Designing a minibinder against a hydrogenase maturation protease

The starting design is an 80-residue minibinder that sets three helices against a hydrogenase maturation protease from a Desulfobacterales bacterium. Every structure and binding outcome described here is a computational prediction, not a measurement.

Target sequence: MTPILFIGIGNEFRQDDGAGVYIARELKKKKLEGVVIKEHRGEGFDLMDLWKAFKKVVLFDAASSGAAPGTIHRFEIPPDEVSKTVFCCSTHAFSIADVINLAETLDQLPESLVVYGVEGKSFEQGEGLSCEVREAGQKIIKQVINNARY

Starting binder sequence: SEARRRIRRQMEYLRKLLPAEEMEKYEAIFMKVMRRTIAASGGEVEEEDSAELTAEDKRAFREFFDVVMKYAKEQKRQQQ

The binder's helix 1 lies against the target loop carrying Ala93 and Phe94 and reaches nearby Asp98. Helix 2 meets target Phe94, Asn101, Leu102, Thr105 and Lys84. Helix 3 gathers hydrophobic side chains around target Phe45, flanked by salt bridges to Asp46 and Asp107. Each round makes substitutions in the best binder so far, the incumbent, and is judged against it.

Round 1. R6E/Q10D/T37L changes Arg6 and Gln10, which both bond to target Asp98, and Thr37, which hydrogen-bonds to target Thr105. The variant ranks worse and has no reliable docked position. Placing new carboxylates beside Asp98 probably turns attraction into repulsion, though the leucine may contribute.

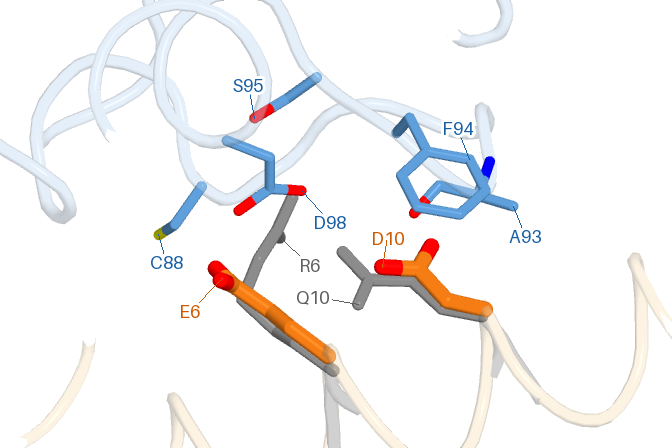
R6E and Q10D, overlaid on the earlier design's pose near target Ala93, Phe94 and Asp98, with old side chains gray, new ones orange and target residues blue. Throughout, dashed lines are the polar contacts of just the one model drawn; the text follows the consensus of the predictions, so the two can differ.

Round 2. Q10F/Y13P/M69K replaces Gln10 and Tyr13, both against target Ala93 and Phe94, and Met69, against target Phe45 and Asp46. The calculation disfavors it and cannot place it with confidence. Phenylalanine cannot make glutamine's hydrogen bonds, and proline likely distorts helix 1.

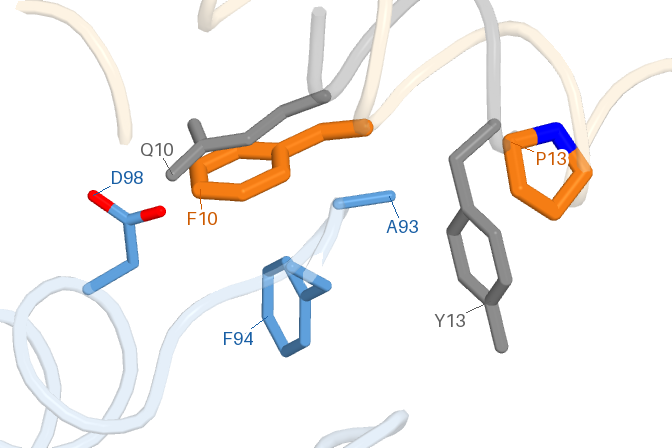
Q10F and Y13P beside target Ala93, Phe94 and Asp98.

Round 3. R36K/R62A/F65Y alters Arg36, which grazes target Thr105, Arg62, which grazes target Leu106 and Gln108, and Phe65, which rests on target Phe45, Met48 and Asp49. It scores below the incumbent. With its placement uncertain, no contacts explain the loss, and the starting design stays.

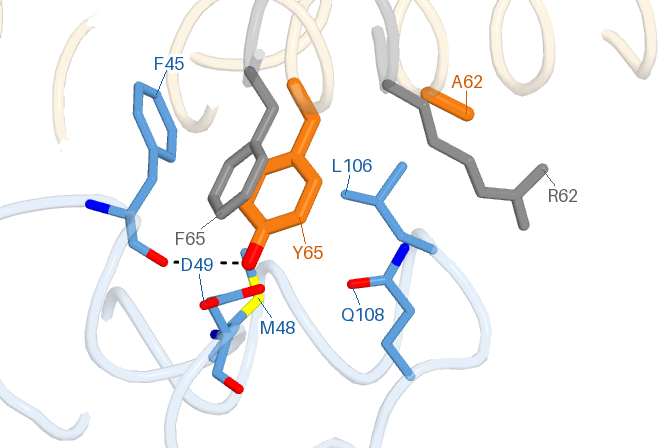
F65Y and R62A with target Phe45, Met48, Asp49, Leu106 and Gln108.

Round 4. T37V/F65Y/A72M changes Thr37, beside target Asn101 and Thr105, Phe65, on the target's Phe45 patch, and Ala72, which has no lasting contact. The calculation favors this variant, and it becomes the incumbent. Val37 gives up the hydrogen bond but lies against target Asp98, Asn101 and Leu102. Tyr65 hydrogen-bonds to the backbone of target Phe45 while still covering Phe45 and Met48, and Met72 reaches target Asp46. Closer packing and the new hydroxyl plausibly help, but no substitution can be credited alone.

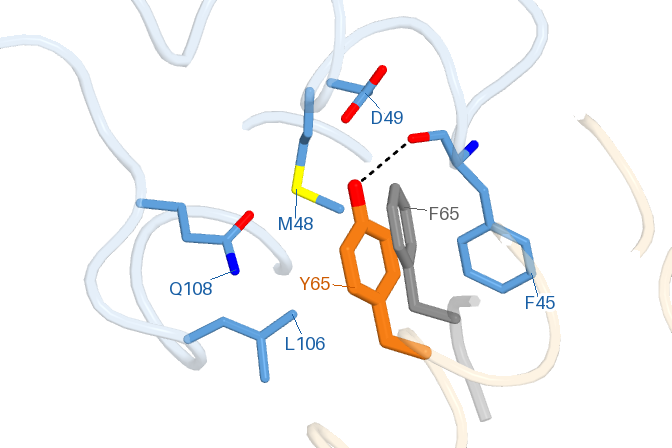
F65Y near target Phe45, Met48 and Asp49.

Round 5. F64M/Y65A swaps Phe64, which only brushes target Phe45, and Tyr65, which both covers it and bonds to its backbone. The pair is expected to reduce affinity. Met64 does settle on Phe45, but Ala65 hardly reaches it and binder Met69 loses touch with it. Methionine apparently cannot make up for the missing ring and hydroxyl.

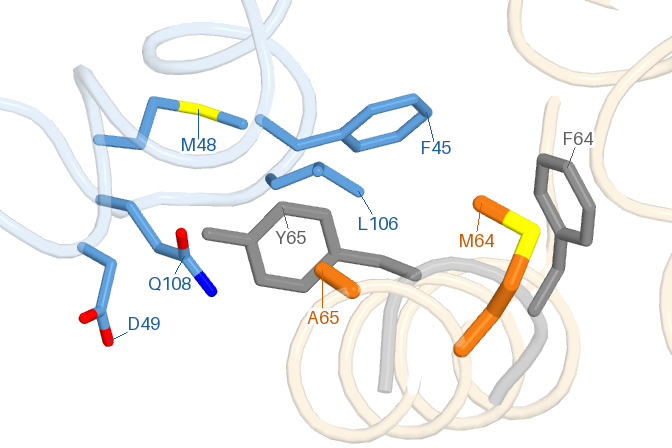
Y65A and F64M around target Phe45, Met48 and Asp49.

Round 6. A40V/R62P replaces Ala40, in light contact with target Asn101, and Arg62, now salt-bridged to target Asp107. It ranks far worse, and no dependable complex emerges. Proline removes the charge and probably disrupts helix 3.

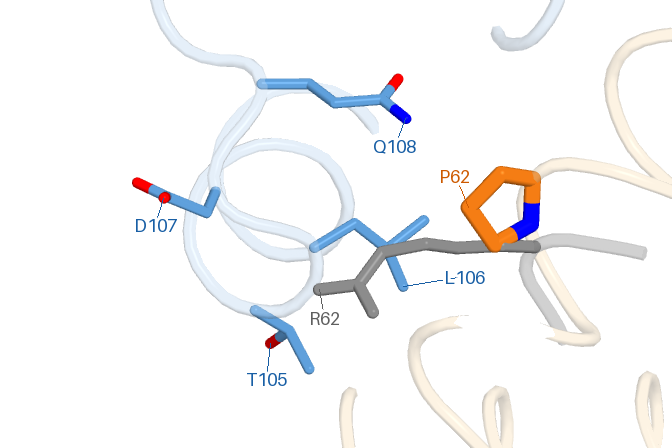
R62P near target Thr105, Leu106, Asp107 and Gln108.

Round 7. S41M/Y65S/M72K alters Ser41, which touches target Ala97 and hydrogen-bonds to Asp98, Tyr65, on target Phe45 and Met48, and Met72, on target Asp46. The variant scores far below the incumbent, with its docking unresolved. Serine is presumably too short to stand in for tyrosine, and methionine may crowd the space around position 41.

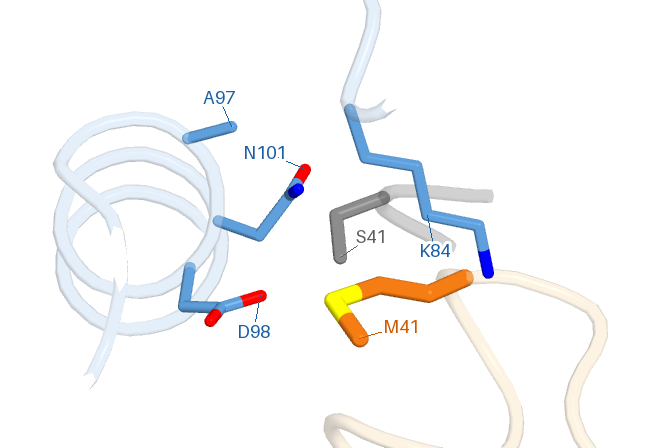
S41M among target Lys84, Ala97, Asp98 and Asn101.

Round 8. G43I/A51G changes two binder loop residues, neither in regular contact with the target. It ranks far better and takes over as incumbent, carrying the round 4 substitutions with it. Ile43 lies against target Lys84, while Gly51 stays clear of the target. Binder Gln10 regains its hydrogen bonds to target Asp98 and the Ala93 backbone, although Ser41 loses its own bond to Asp98. Isoleucine may extend the interface along the lysine's hydrocarbon stem, but a change in loop shape from either substitution could also matter.

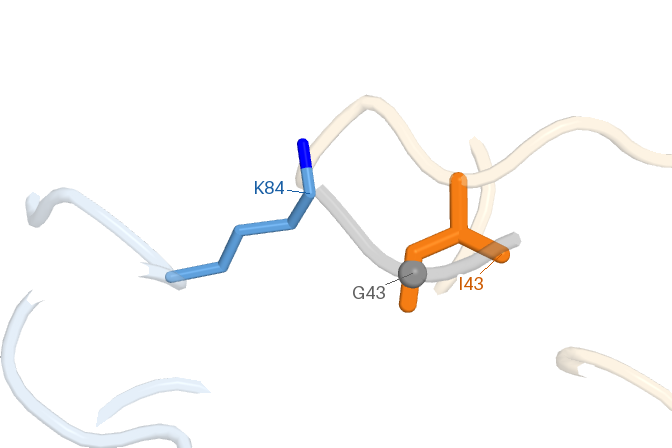
G43I beside target Lys84.

Round 9. M34Q/K58G/F64H replaces Met34, on target Phe94, Phe64, at the edge of target Phe45, and Lys58, which bonds to the target's Thr105 backbone, touches Leu106 and pairs with Asp107. The calculation strongly disfavors it and finds no trustworthy pose. Glycine can make none of the lysine's side-chain contacts, and the other substitutions bring polar groups to hydrophobic positions.

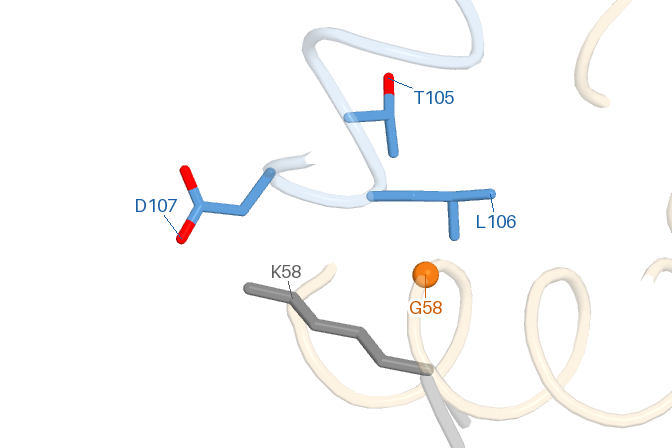
K58G near target Thr105, Leu106 and Asp107.

Round 10. D49E/A60R alters the binder's loop residue Asp49 and its helix 3 residue Ala60, both without a persistent target contact. The variant ranks about level and is not kept. Neither new side chain engages the target, which likely explains the indifference, though binder Leu14 slips off target Phe45.

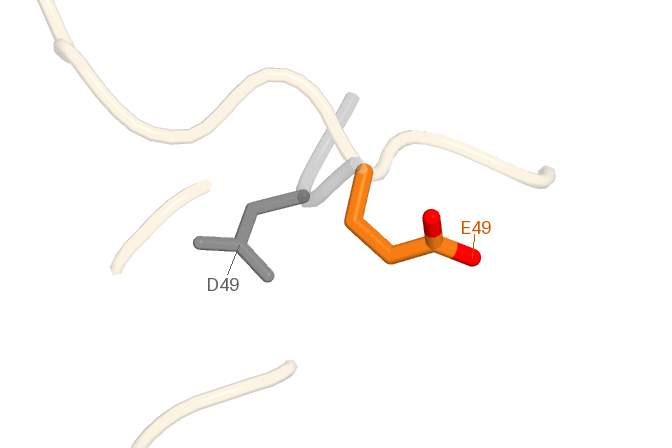
D49E on the binder, with no target residue close enough to draw.

Round 11. K25R/A55E changes Lys25 in helix 2 and Ala55 in helix 3, neither of which holds a target contact. It scores about the same, so the incumbent stays. Arg25 remains outside the interface. Glu55 comes near the like-charged target Asp107, apparently at little cost this far out on the rim.

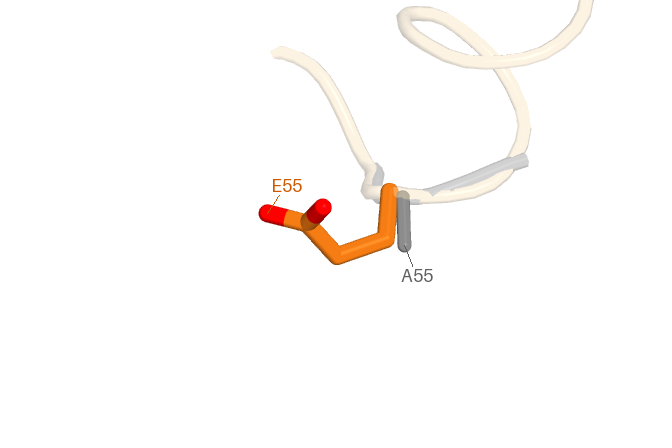
A55E, with no target residue near enough to be shown.

Round 12. Y13K/L53N/R62M replaces Tyr13, spread over target Glu43, Ala93 and Phe94, Leu53, which skims target Thr105, and Arg62, now bonded to the target's Leu106 backbone. A large drop in affinity is expected. Lys13 pairs with Glu43 but leaves Ala93 and Phe94, and binder Gln10 loses its hydrogen bonds. Asn53 rests on Thr105, and Met62 on target Leu106 and Gln108 without the backbone bond. These new contacts seem a poor exchange for those lost.

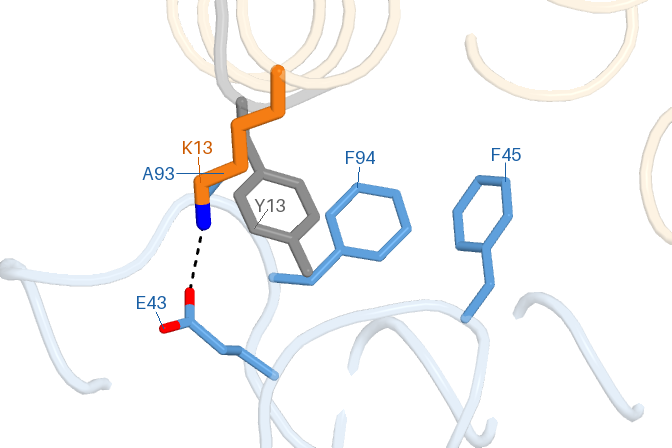
Y13K with target Glu43, Phe45, Ala93 and Phe94.

Round 13. Q10I/Y13R/M69R changes Gln10, bonded to target Ala93 and Asp98, its helix neighbor Tyr13, on target Glu43, Ala93 and Phe94, and Met69, on target Phe45, Asp46 and Asp49. The result ranks far worse. Ile10 keeps only Phe94, which binder Leu14 and Phe30 no longer touch. Arg13 pairs with Glu43 and Arg69 with Asp49, though Arg69 also approaches positively charged target Lys52. Again, salt bridges appear unable to repay lost packing and hydrogen bonds.

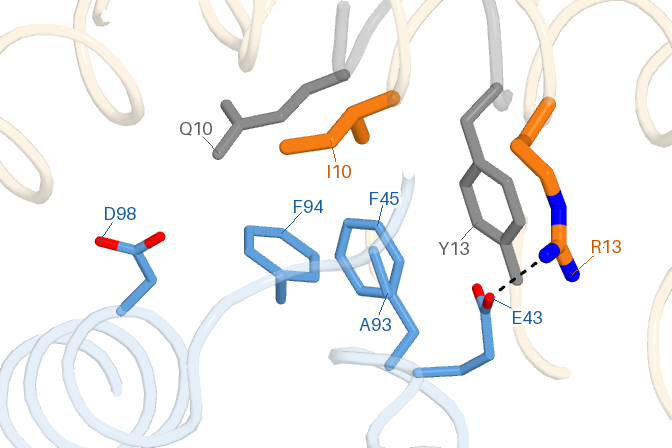
Q10I and Y13R near target Glu43, Phe45, Ala93, Phe94 and Asp98.

Round 14. V33M/K58R/Y65R alters Val33, just touching target Leu102, Lys58, paired with target Asp107, and Tyr65, which now bonds to the backbones of target Phe45 and Asp49. It scores far below the incumbent and cannot be docked convincingly. Position 58 keeps its charge, so losing the tyrosine is the likelier cause, though it is not isolated.

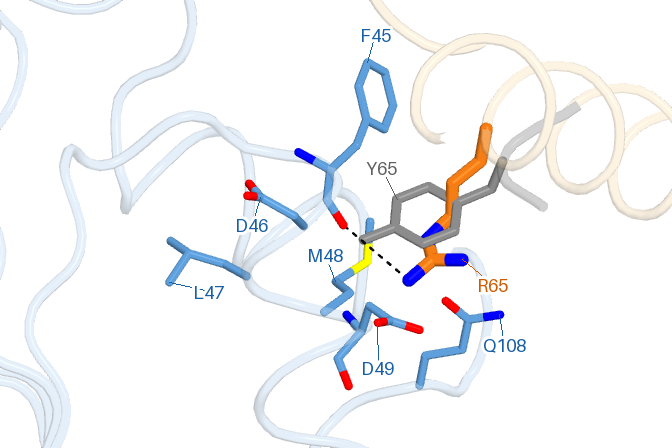
Y65R beside target Phe45, Asp46, Met48 and Asp49.

Round 15. Y65R/K73R replaces Tyr65, on the target's Phe45 patch, and Lys73, which pairs with target Asp49 close to Lys52. The calculation disfavors it heavily. Arg65 touches Phe45, pairs with Asp49 and hydrogen-bonds to target Gln108, but loses the backbone bonds and the contact with Met48. Arg73 scarcely reaches Asp49. The patch seems to suit tyrosine's shape better than a complementary charge.

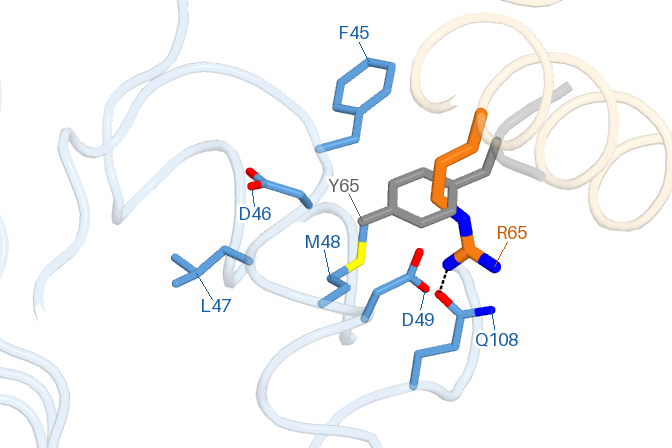
Y65R with target Phe45, Met48, Asp49 and Gln108.

Round 16. Y13F/F30W changes two aromatic residues that both lean on target Phe94. It ranks far worse. Both new rings keep their predecessors' partners, yet binder Leu14 loses target Phe45 and Phe94, and binder Met69 loses Phe45. The bulkier tryptophan may push its neighbors aside, although the missing hydroxyl could also count.

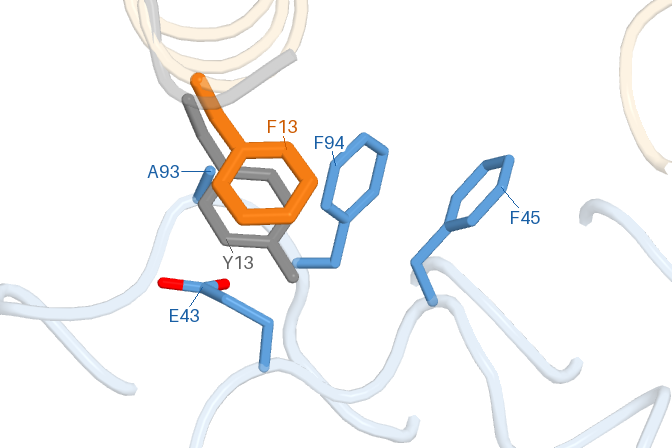
Y13F against target Glu43, Phe45, Ala93 and Phe94.

Round 17. Y13F/Y65K replaces the tyrosines that cover target Phe94 and Phe45, respectively. This pair is expected to reduce affinity. Phe13 keeps target Ala93 and Phe94 but loses Glu43. Lys65 lies along target Phe45 and Met48 and pairs with Asp49, without the backbone hydrogen bonds. Its hydrocarbon stem probably replaces the ring only in part.

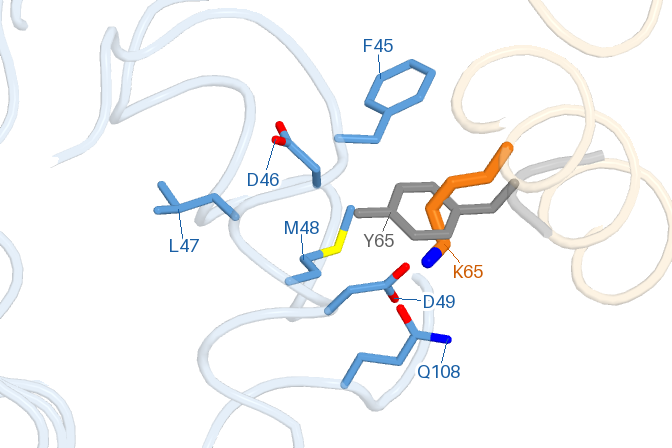
Y65K near target Phe45, Met48 and Asp49.

Round 18. R6E/Y13M changes Arg6, salt-bridged to target Asp98, and Tyr13, on target Glu43, Ala93 and Phe94. The variant scores far below the incumbent. Glu6 puts a negative charge beside Asp98, Met13 finds no stable contact, and binder Gln10 loses its hydrogen bonds. Repulsion and lost packing likely combine to loosen helix 1.

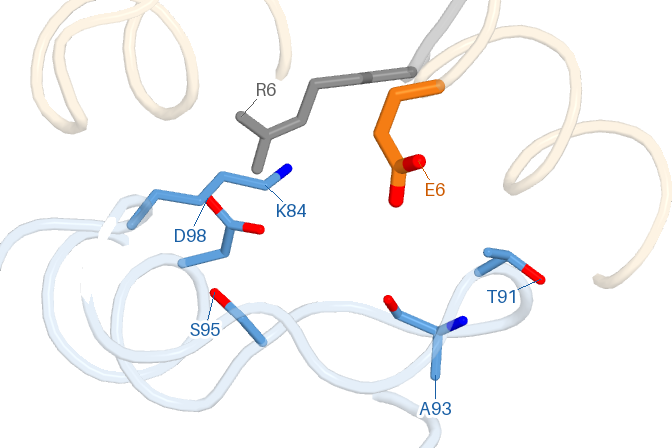
R6E near target Ala93, Ser95 and Asp98.

Round 19. V37L/G42M/K73Q alters Val37, on target Asn101 and Leu102, Gly42, which brushes target Lys84, and Lys73, paired with target Asp49. It ranks worse. Leu37 keeps valine's partners and adds target Thr105, Met42 makes no lasting contact, and Gln73 only grazes Asp49. The lost salt bridge or a less flexible loop may be responsible.

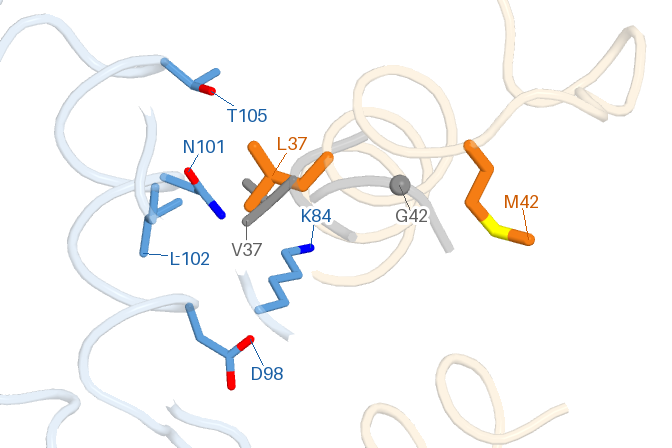
V37L and G42M with target Lys84, Asn101, Leu102 and Thr105.

The best design overall comes from round 8 and carries T37V/G43I/A51G/F65Y/A72M. It ranks far better than the start, and its interface is predicted with confidence.

Final binder sequence: SEARRRIRRQMEYLRKLLPAEEMEKYEAIFMKVMRRVIAASGIEVEEEDSGELTAEDKRAFREFYDVVMKYMKEQKRQQQ

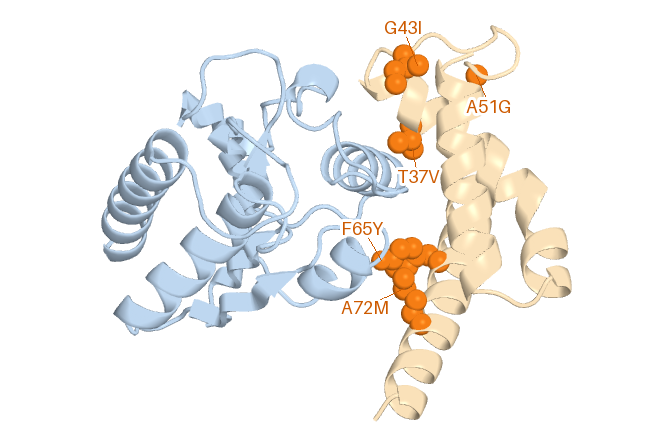
The final complex, with the target pale blue, the binder pale orange and side chains that differ from the start as orange spheres.

The predictions favor a binder that covers the target's Phe45 and Phe94 and secures that packing with hydrogen bonds. Around Phe45, they favor tyrosine at binder position 65, whose ring packs while its hydroxyl can reach the backbone, with hydrophobic support from Leu14, Val68 and Met69, and Met72 on neighboring target Asp46. Around Phe94, they favor binder Tyr13, Phe30 and Met34, with Gln10 bonding to target Ala93 and Asp98.

Binder Val37 and Phe61 give nonpolar cover to target Leu102, and Ile43 extends the contact to target Lys84. At the edges, the preferred design sets positive Arg6, Lys58 and Lys73 against target Asp98, Asp107 and Asp49, while Arg62 bonds to the target's Leu106 backbone.

The calculations argue against acidic residues facing target Asp98, proline within the helices, small side chains at position 65, and trading either interface tyrosine for a salt bridge. Because every round combines substitutions, these preferences are inferences, best supported at positions 13 and 65, where many different replacements point the same way.